A histidine set in a basic stretch, between two arginines and a cysteine-lysine pair, was the most distinctive residue of this site on the pyridoxamine 5-phosphate oxidase-related FMN-binding protein from Bacillota. All structures and outcomes here were computed, and none was checked by experiment.

The target sequence was: MELKEYFASVKGTGILSTADDKGVVNAAVYASPHCLEDGLVAFIMRPRKTHENIILNPSACFLFIEAGKMEGKRIYLTKVKEEKNSELLFSLRRHCKQDESERKEDLYLVFFKVDKVRNLVGDQEV

The starting 81-residue minibinder was: GKLSKDAELIFRSPDGIISAYLDKGEVAIRVKNPRSADALQAMQDLGDFLDEKRGVDYNSVWEVMQDALEEGAEDEVYRVR

Predicted structure:
Amino acid sequence: MELKEYFASVKGTGILSTADDKGVVNAAVYASPHCLEDGLVAFIMRPRKTHENIILNPSACFLFIEAGKMEGKRIYLTKVKEEKNSELLFSLRRHCKQDESERKEDLYLVFFKVDKVRNLVGDQEV
Amino acid sequence: GKLSKDAELIFRSPDGIISAYLDKGEVAIRVKNPRSADALQAMQDLGDFLDEKRGVDYNSVWEVMQDALEEGAEDEVYRVR
Repeated sequence: MELKEYFASVKGTGILSTADDKGVVNAAVYASPHCLEDGLVAFIMRPRKTHENIILNPSACFLFIEAGKMEGKRIYLTKVKEEKNSELLFSLRRHCKQDESERKEDLYLVFFKVDKVRNLVGDQEV
Repeated sequence: GKLSKDAELIFRSPDGIISAYLDKGEVAIRVKNPRSADALQAMQDLGDFLDEKRGVDYNSVWEVMQDALEEGAEDEVYRVR
């Protein structure tokens, strides 16, 4: 099953792991990525630790645990580009805040190539 | 944010942490105290409800909760697309 179809149909909890240029790690809860053309996936990021890390180190891992069972995927990612406050970013965003003044900080659409997909547990590559 | 006076409650979690409304033809999610111990379960239950009853993408509810947590929301309304 391709990642786009997988994340469209499979419910679960996602965690995006990143590290800075000294290898200091961070993990944060993220909704499933937007699966785009040419096999790219994208996350919308606020200017927080995850984004700070990905600027310094392009490697990331998205850990996804399926709802109600010990199944899922680890998706290894490399940043390839980003867009700041782009039209595409806002077209992909799944919600908006009721108060239109909520847009007080920049948003980043960060694009990744998928290096590898493994099952949640073990070393089996999918 | 504000719900209209005609907003119809369609879902409420047991502790009222998360509720959803139909408001002017849109689904609106109200999030109170997203850091409570029950918030994850409340989010999952709302996601299942909206997916099953309204065809709303489960990921939209996740995105709302992520945003509420990151901005430190204590009582906010989000409209899903």

Round 1 tried D51W in the binder's first helix. The start had no reliable pose on the target, so D51 had no assignable partners. The calculation was indifferent to the change, and trading an acid for a large aromatic left the pose unresolved.

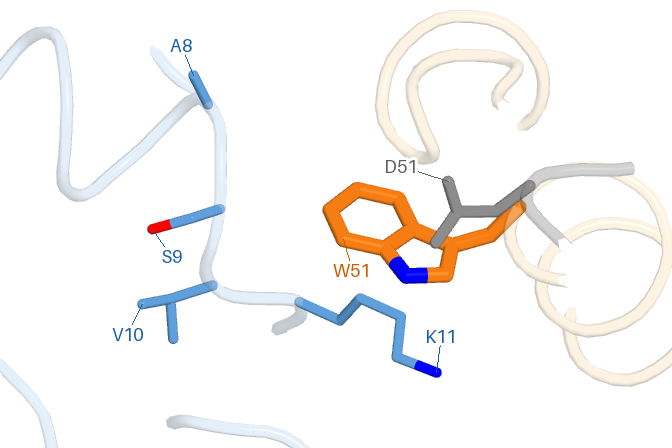
D51W is shown near target S9, V10 and K11, with the old side chain gray, the new one orange and target residues blue. These views use one predicted model apiece and draw its polar contacts as dashes; the description keeps to bonds found in a majority of the models.

Round 2 paired D51G with Y78K in the binder's fourth strand, again with no known contacts to lose. Predicted binding stayed about level, and the binder still could not be placed.

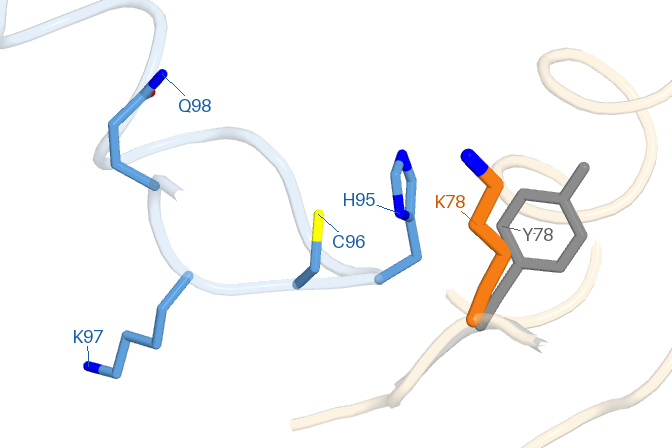
Y78K is shown beside target H95, C96, K97 and Q98.

Round 3 reversed two binder charges whose partners were unknown, with E70R in the second helix and R81E at the C-terminus. The pair was disfavored by the calculation. With no dependable pose, contacts could not explain why.

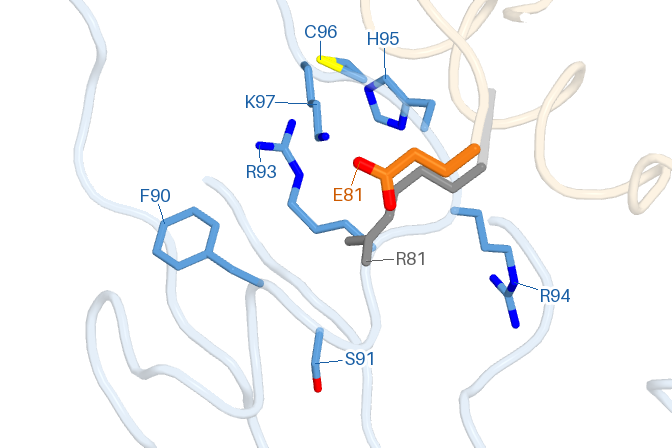
R81E is shown with target F90, R93, R94 and their neighbors.

Round 4 shortened a fourth-strand acid with E76D, where the glutamate had no established contact. The change made no real difference to predicted binding. D76 was modelled in a salt bridge with target K97, but this brought no advantage, and the start remained the running best.

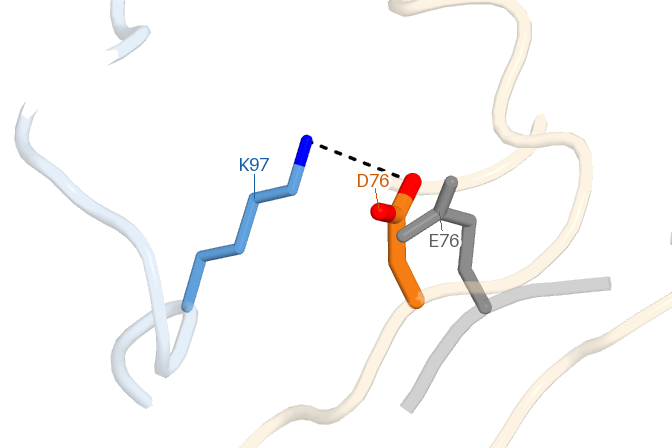
E76D is shown next to target K97.

Round 5 changed both binder helices, with Q44M in the first and Y58L in the second. Neither original residue had a defined partner. Together the changes were predicted to diminish binding. Both removed hydrogen-bonding groups, but the pose stayed uncertain and neither could be singled out.

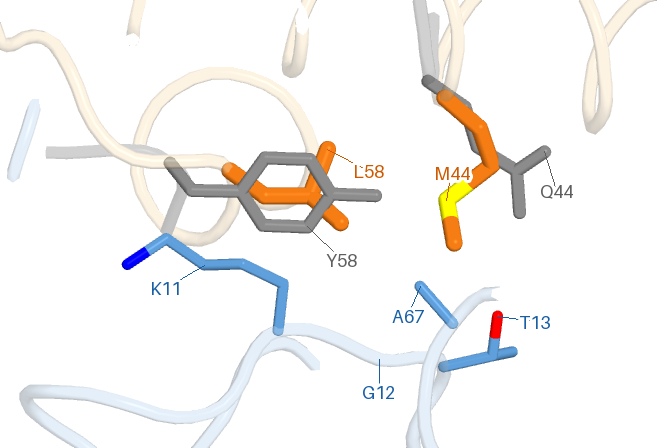
Y58L and Q44M are shown with target K11, G12, T13 and A67.

Round 6 combined K2Y near the binder's N-terminus with D67E in the second helix, both without assignable contacts. The calculation neither favored nor disfavored them, and no clear docking emerged.

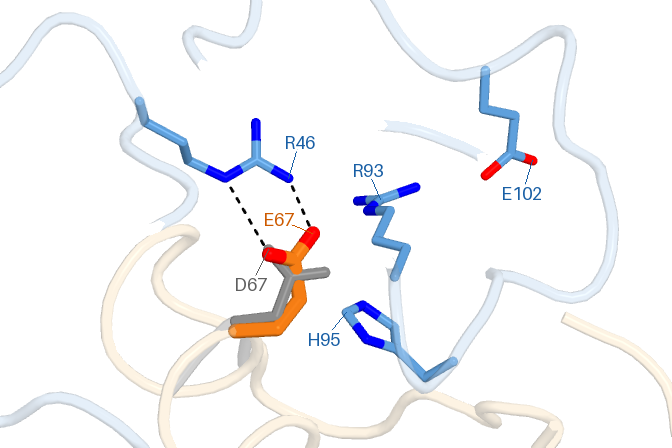
D67E is shown among target R46, R93, H95 and E102.

Round 7 tested N59T in the second helix, where the asparagine's partners were likewise unknown. Predicted binding hardly moved. Exchanging one small polar side chain for another left the placement in doubt.

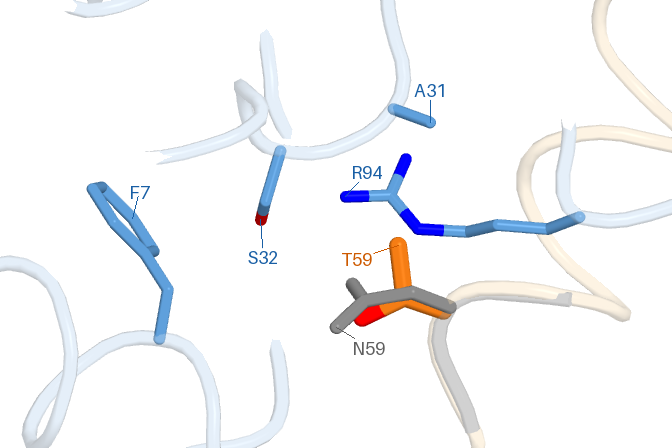
N59T is shown with target F7, A31, S32 and R94.

Round 8 put D48F in the first helix and W62M in the second, replacing two more residues with undefined contacts. The calculation strongly favored this pair, which became the running best. The binder now had a credible pose, with F48 against target K11 and A67, and M62 against target A31. Phenylalanine may have covered the lysine's hydrocarbon stem better than aspartate, while flexible methionine may have fitted where tryptophan was too bulky. Neither was tested alone, so the credit belonged to the pair.

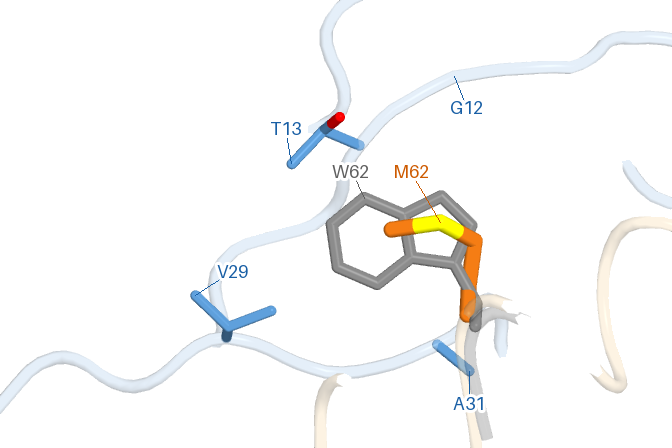
W62M is shown facing target G12, T13, V29 and A31.

Round 9 introduced E63P and R79A. Binder E63 had rested against target R93, R94 and H95, forming a salt bridge with R94 and hydrogen bonds to the H95 side chain and the backbone of both. Binder R79 had paired backbones with target C96 and hydrogen-bonded to Q98. The changes were predicted to diminish binding sharply, and the pose was lost. Proline removed the carboxylate and probably strained the helix, though R79A may also have contributed.

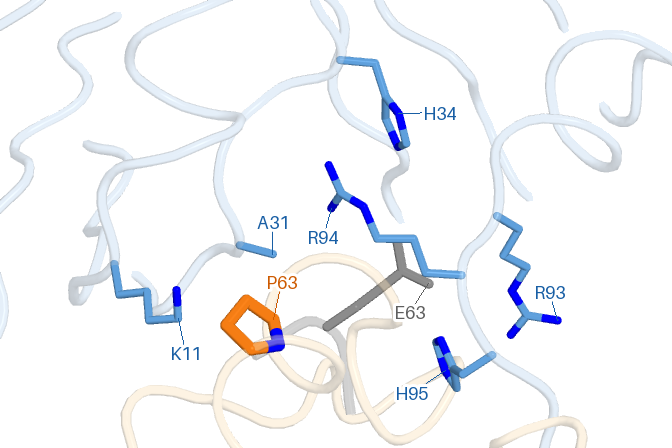
E63P is laid onto the earlier design's pose near target R93, R94 and H95.

Round 10 made R54Y in the first helix, where the arginine had no lasting contact with the target. The computed result was essentially a tie. Tyrosine found no steady partner either, and the change was not kept.

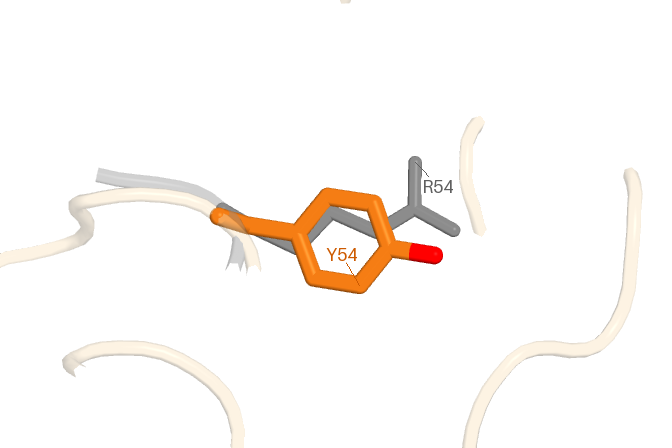
R54Y is shown with no target residue close enough to draw.

Round 11 tried G72E at a binder loop position that did not consistently touch the target. It was predicted to boost binding and joined the running best. E72 also made no steady contact, so the interface offered no direct explanation. A less flexible loop or long-range attraction to this basic site was a possibility.

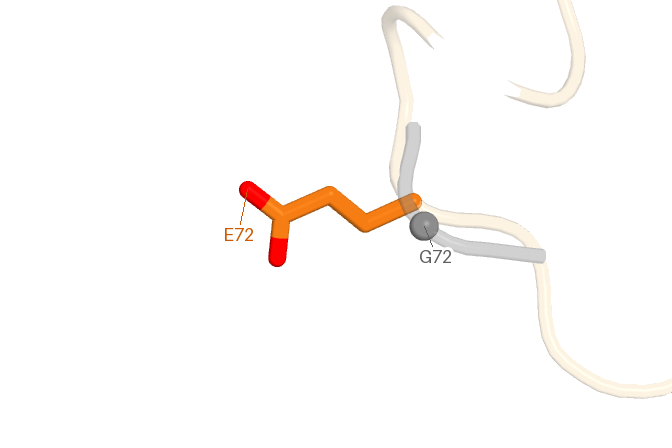
G72E is shown without any target residue in drawing range.

Round 12 used E63D to shorten the binder glutamate that engaged target R93, R94 and H95. The calculation disfavored it. D63 kept the R94 salt bridge but lost the hydrogen bonds and the R93 contact. Binder S60 now touched R94, but binder R81 lost its backbone pairing with that residue, and binder Q66 left target V29. Charge alone was apparently insufficient, and glutamate's extra methylene probably supplied the necessary reach.

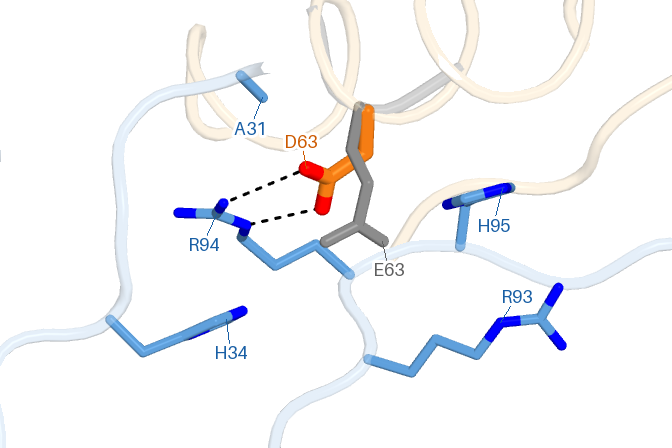
E63D is shown with target A31, H34, R93, R94 and H95.

Round 13 combined E63D with Y58V. Binder E63 had held the same network, while binder Y58 had lain against target K11 and G12 and hydrogen-bonded to the G12 backbone. This variant was heavily disfavored by the calculation and had no trustworthy pose. The drop exceeded that of E63D alone, suggesting that a short, branched valine could not replace the tyrosine's ring and hydroxyl.

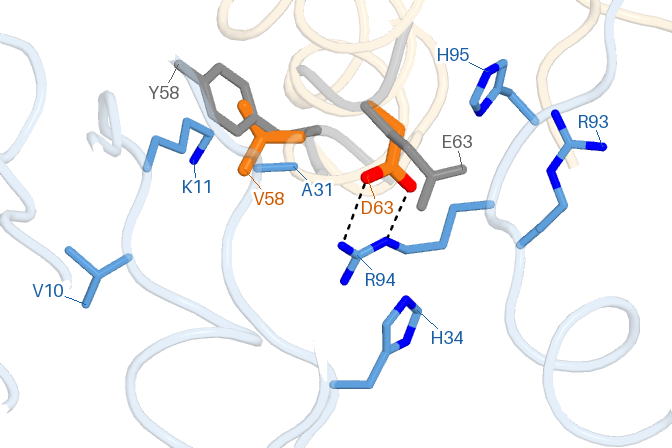
E63D and Y58V are shown with target residues including K11, R94 and H95.

Round 14 brought F11W to the binder's first strand and A37P to a loop, neither position being in steady contact with the target. The pair was favored by the calculation and carried forward. The new residues stayed off the interface too, although binder E70 gained a hydrogen bond to the target R46 backbone and binder E76 lost a salt bridge with target K97. Altered internal packing or a stiffer loop may have helped indirectly.

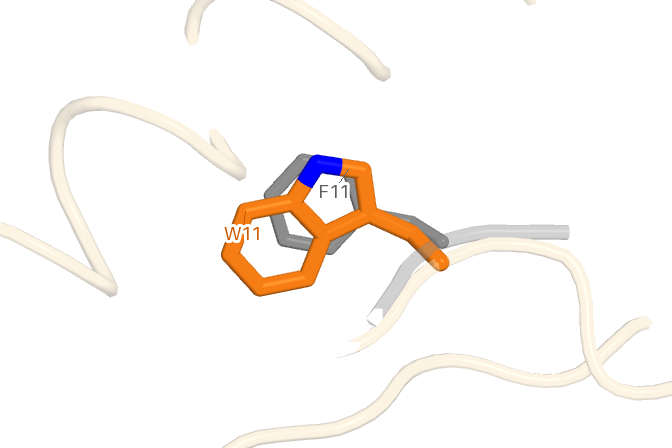
F11W is shown with no target residue near enough to include.

Round 15 tested V64H and V77S. Binder V64 had touched target H95, and binder V77 had leaned on target Q98 while pairing with its backbone. The changes were predicted to diminish binding greatly. The pose shifted, with H64 reaching target C96 and the R94 backbone, and S77 only grazing Q98. Binder E63 and E70 found new partners, but E63 gave up its hydrogen bonds to H95. The new contacts apparently did not repay the disturbance to that network and the strand pairing.

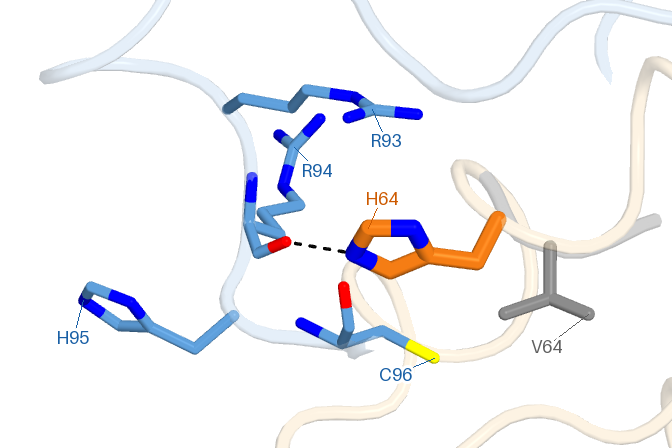
V64H is shown beside target R93, R94, H95 and C96.

Round 16 replaced two binder tyrosines through Y58I and Y78F. Y58 had engaged target K11 and G12, and Y78 had rested on target H95 and K97. The calculation disfavored the pair by a wide margin, and the docking became unreliable. Y78F preserved its ring, making Y58I the likelier cause. This agreed with the leucine and valine variants, although position 58 was never changed alone.

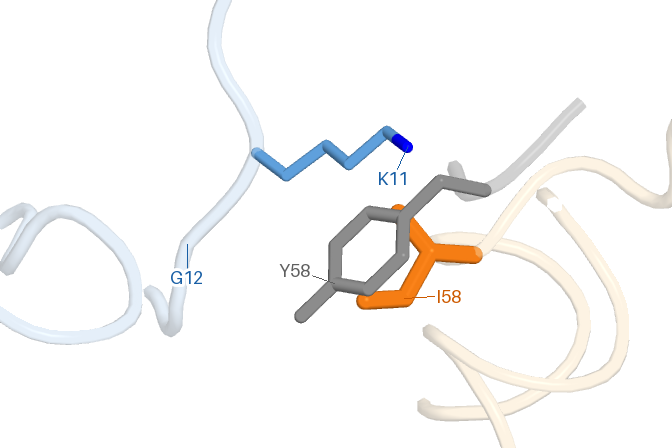
Y58I is shown against target K11 and G12.

Round 17 joined D51N with V64T. Binder D51 had formed a salt bridge with target K11, and binder V64 had contacted target H95. Predicted binding was about unchanged, so the running best stood. N51 hydrogen-bonded to K11, T64 just brushed H95, and binder L40 and E63 exchanged some contacts. Similar side-chain sizes probably made the changes tolerable, with the hydrogen bond perhaps standing in for the salt bridge.

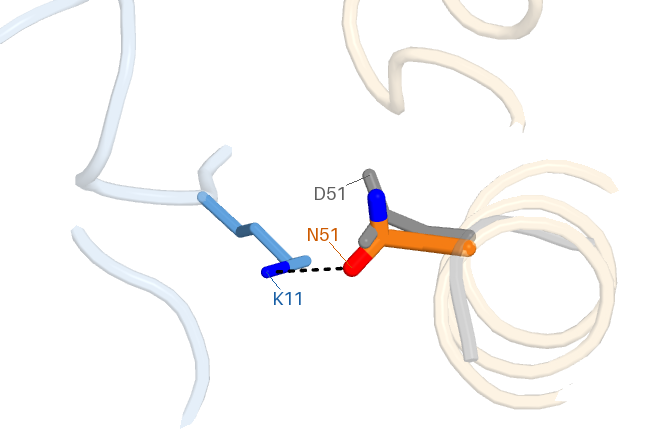
D51N is shown next to target K11.

Round 18 tried E63Y on the binder glutamate that gripped target R93, R94 and H95. It was predicted to diminish binding severely, leaving no dependable pose. A bulky neutral ring presumably could not reproduce the carboxylate's salt bridge and hydrogen bonds.

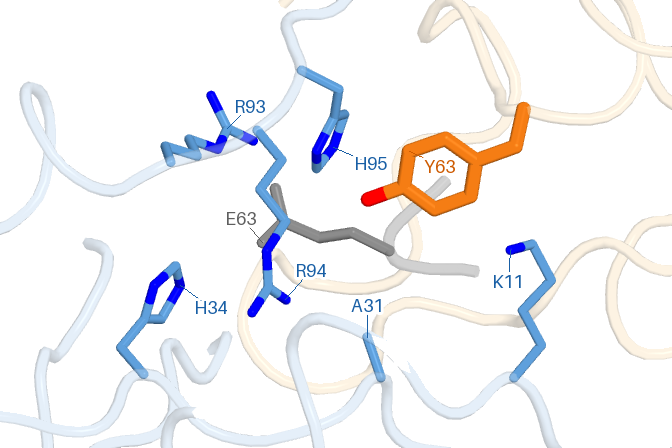
E63Y is laid onto the earlier design's pose near target H34, R93, R94 and H95.

The best design overall came from round 14 and carried F11W, A37P, D48F, W62M and G72E. The calculation strongly favored it over the start and placed it confidently on the target.

Its sequence was: GKLSKDAELIWRSPDGIISAYLDKGEVAIRVKNPRSPDALQAMQDLGFFLDEKRGVDYNSVMEVMQDALEEEAEDEVYRVR

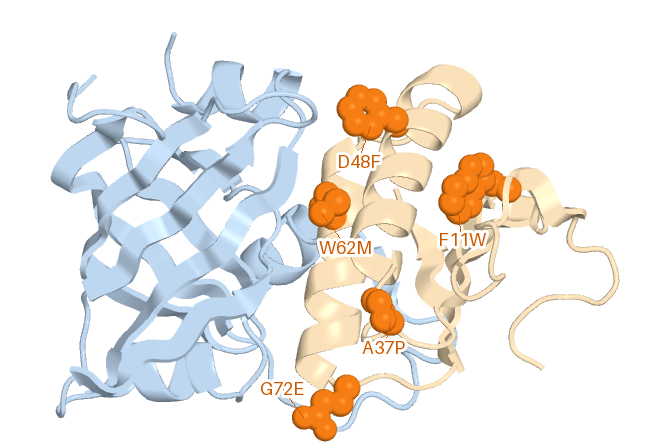
The whole final complex is shown with the target pale blue, the binder pale orange and the side chains that differ from the start as orange spheres.

Overall, the predictions favored an acidic second helix facing the target's basic patch. Binder position 63 gave the clearest evidence, needing both the charge and the length of glutamate to engage target R94 and H95. In the final model, binder D67 added salt bridges to target R46 and R93, and binder E71 to target R46 and K97. Binder V77, R79 and R81 paired backbones with target Q98, C96 and R94, respectively.

Around target K11, G12 and A31, the predictions favored tyrosine at binder position 58, along with the combination of phenylalanine at 48 and methionine at 62. Positions 51 and 64 accepted similarly sized replacements together. Away from the interface, E72 and the W11 and P37 pair were predicted to boost binding. The changes to avoid, by these calculations, were shortening or removing the acid at 63 and, on the evidence of paired changes, putting aliphatic residues at 58 or replacing the valines at 64 and 77 with histidine and serine.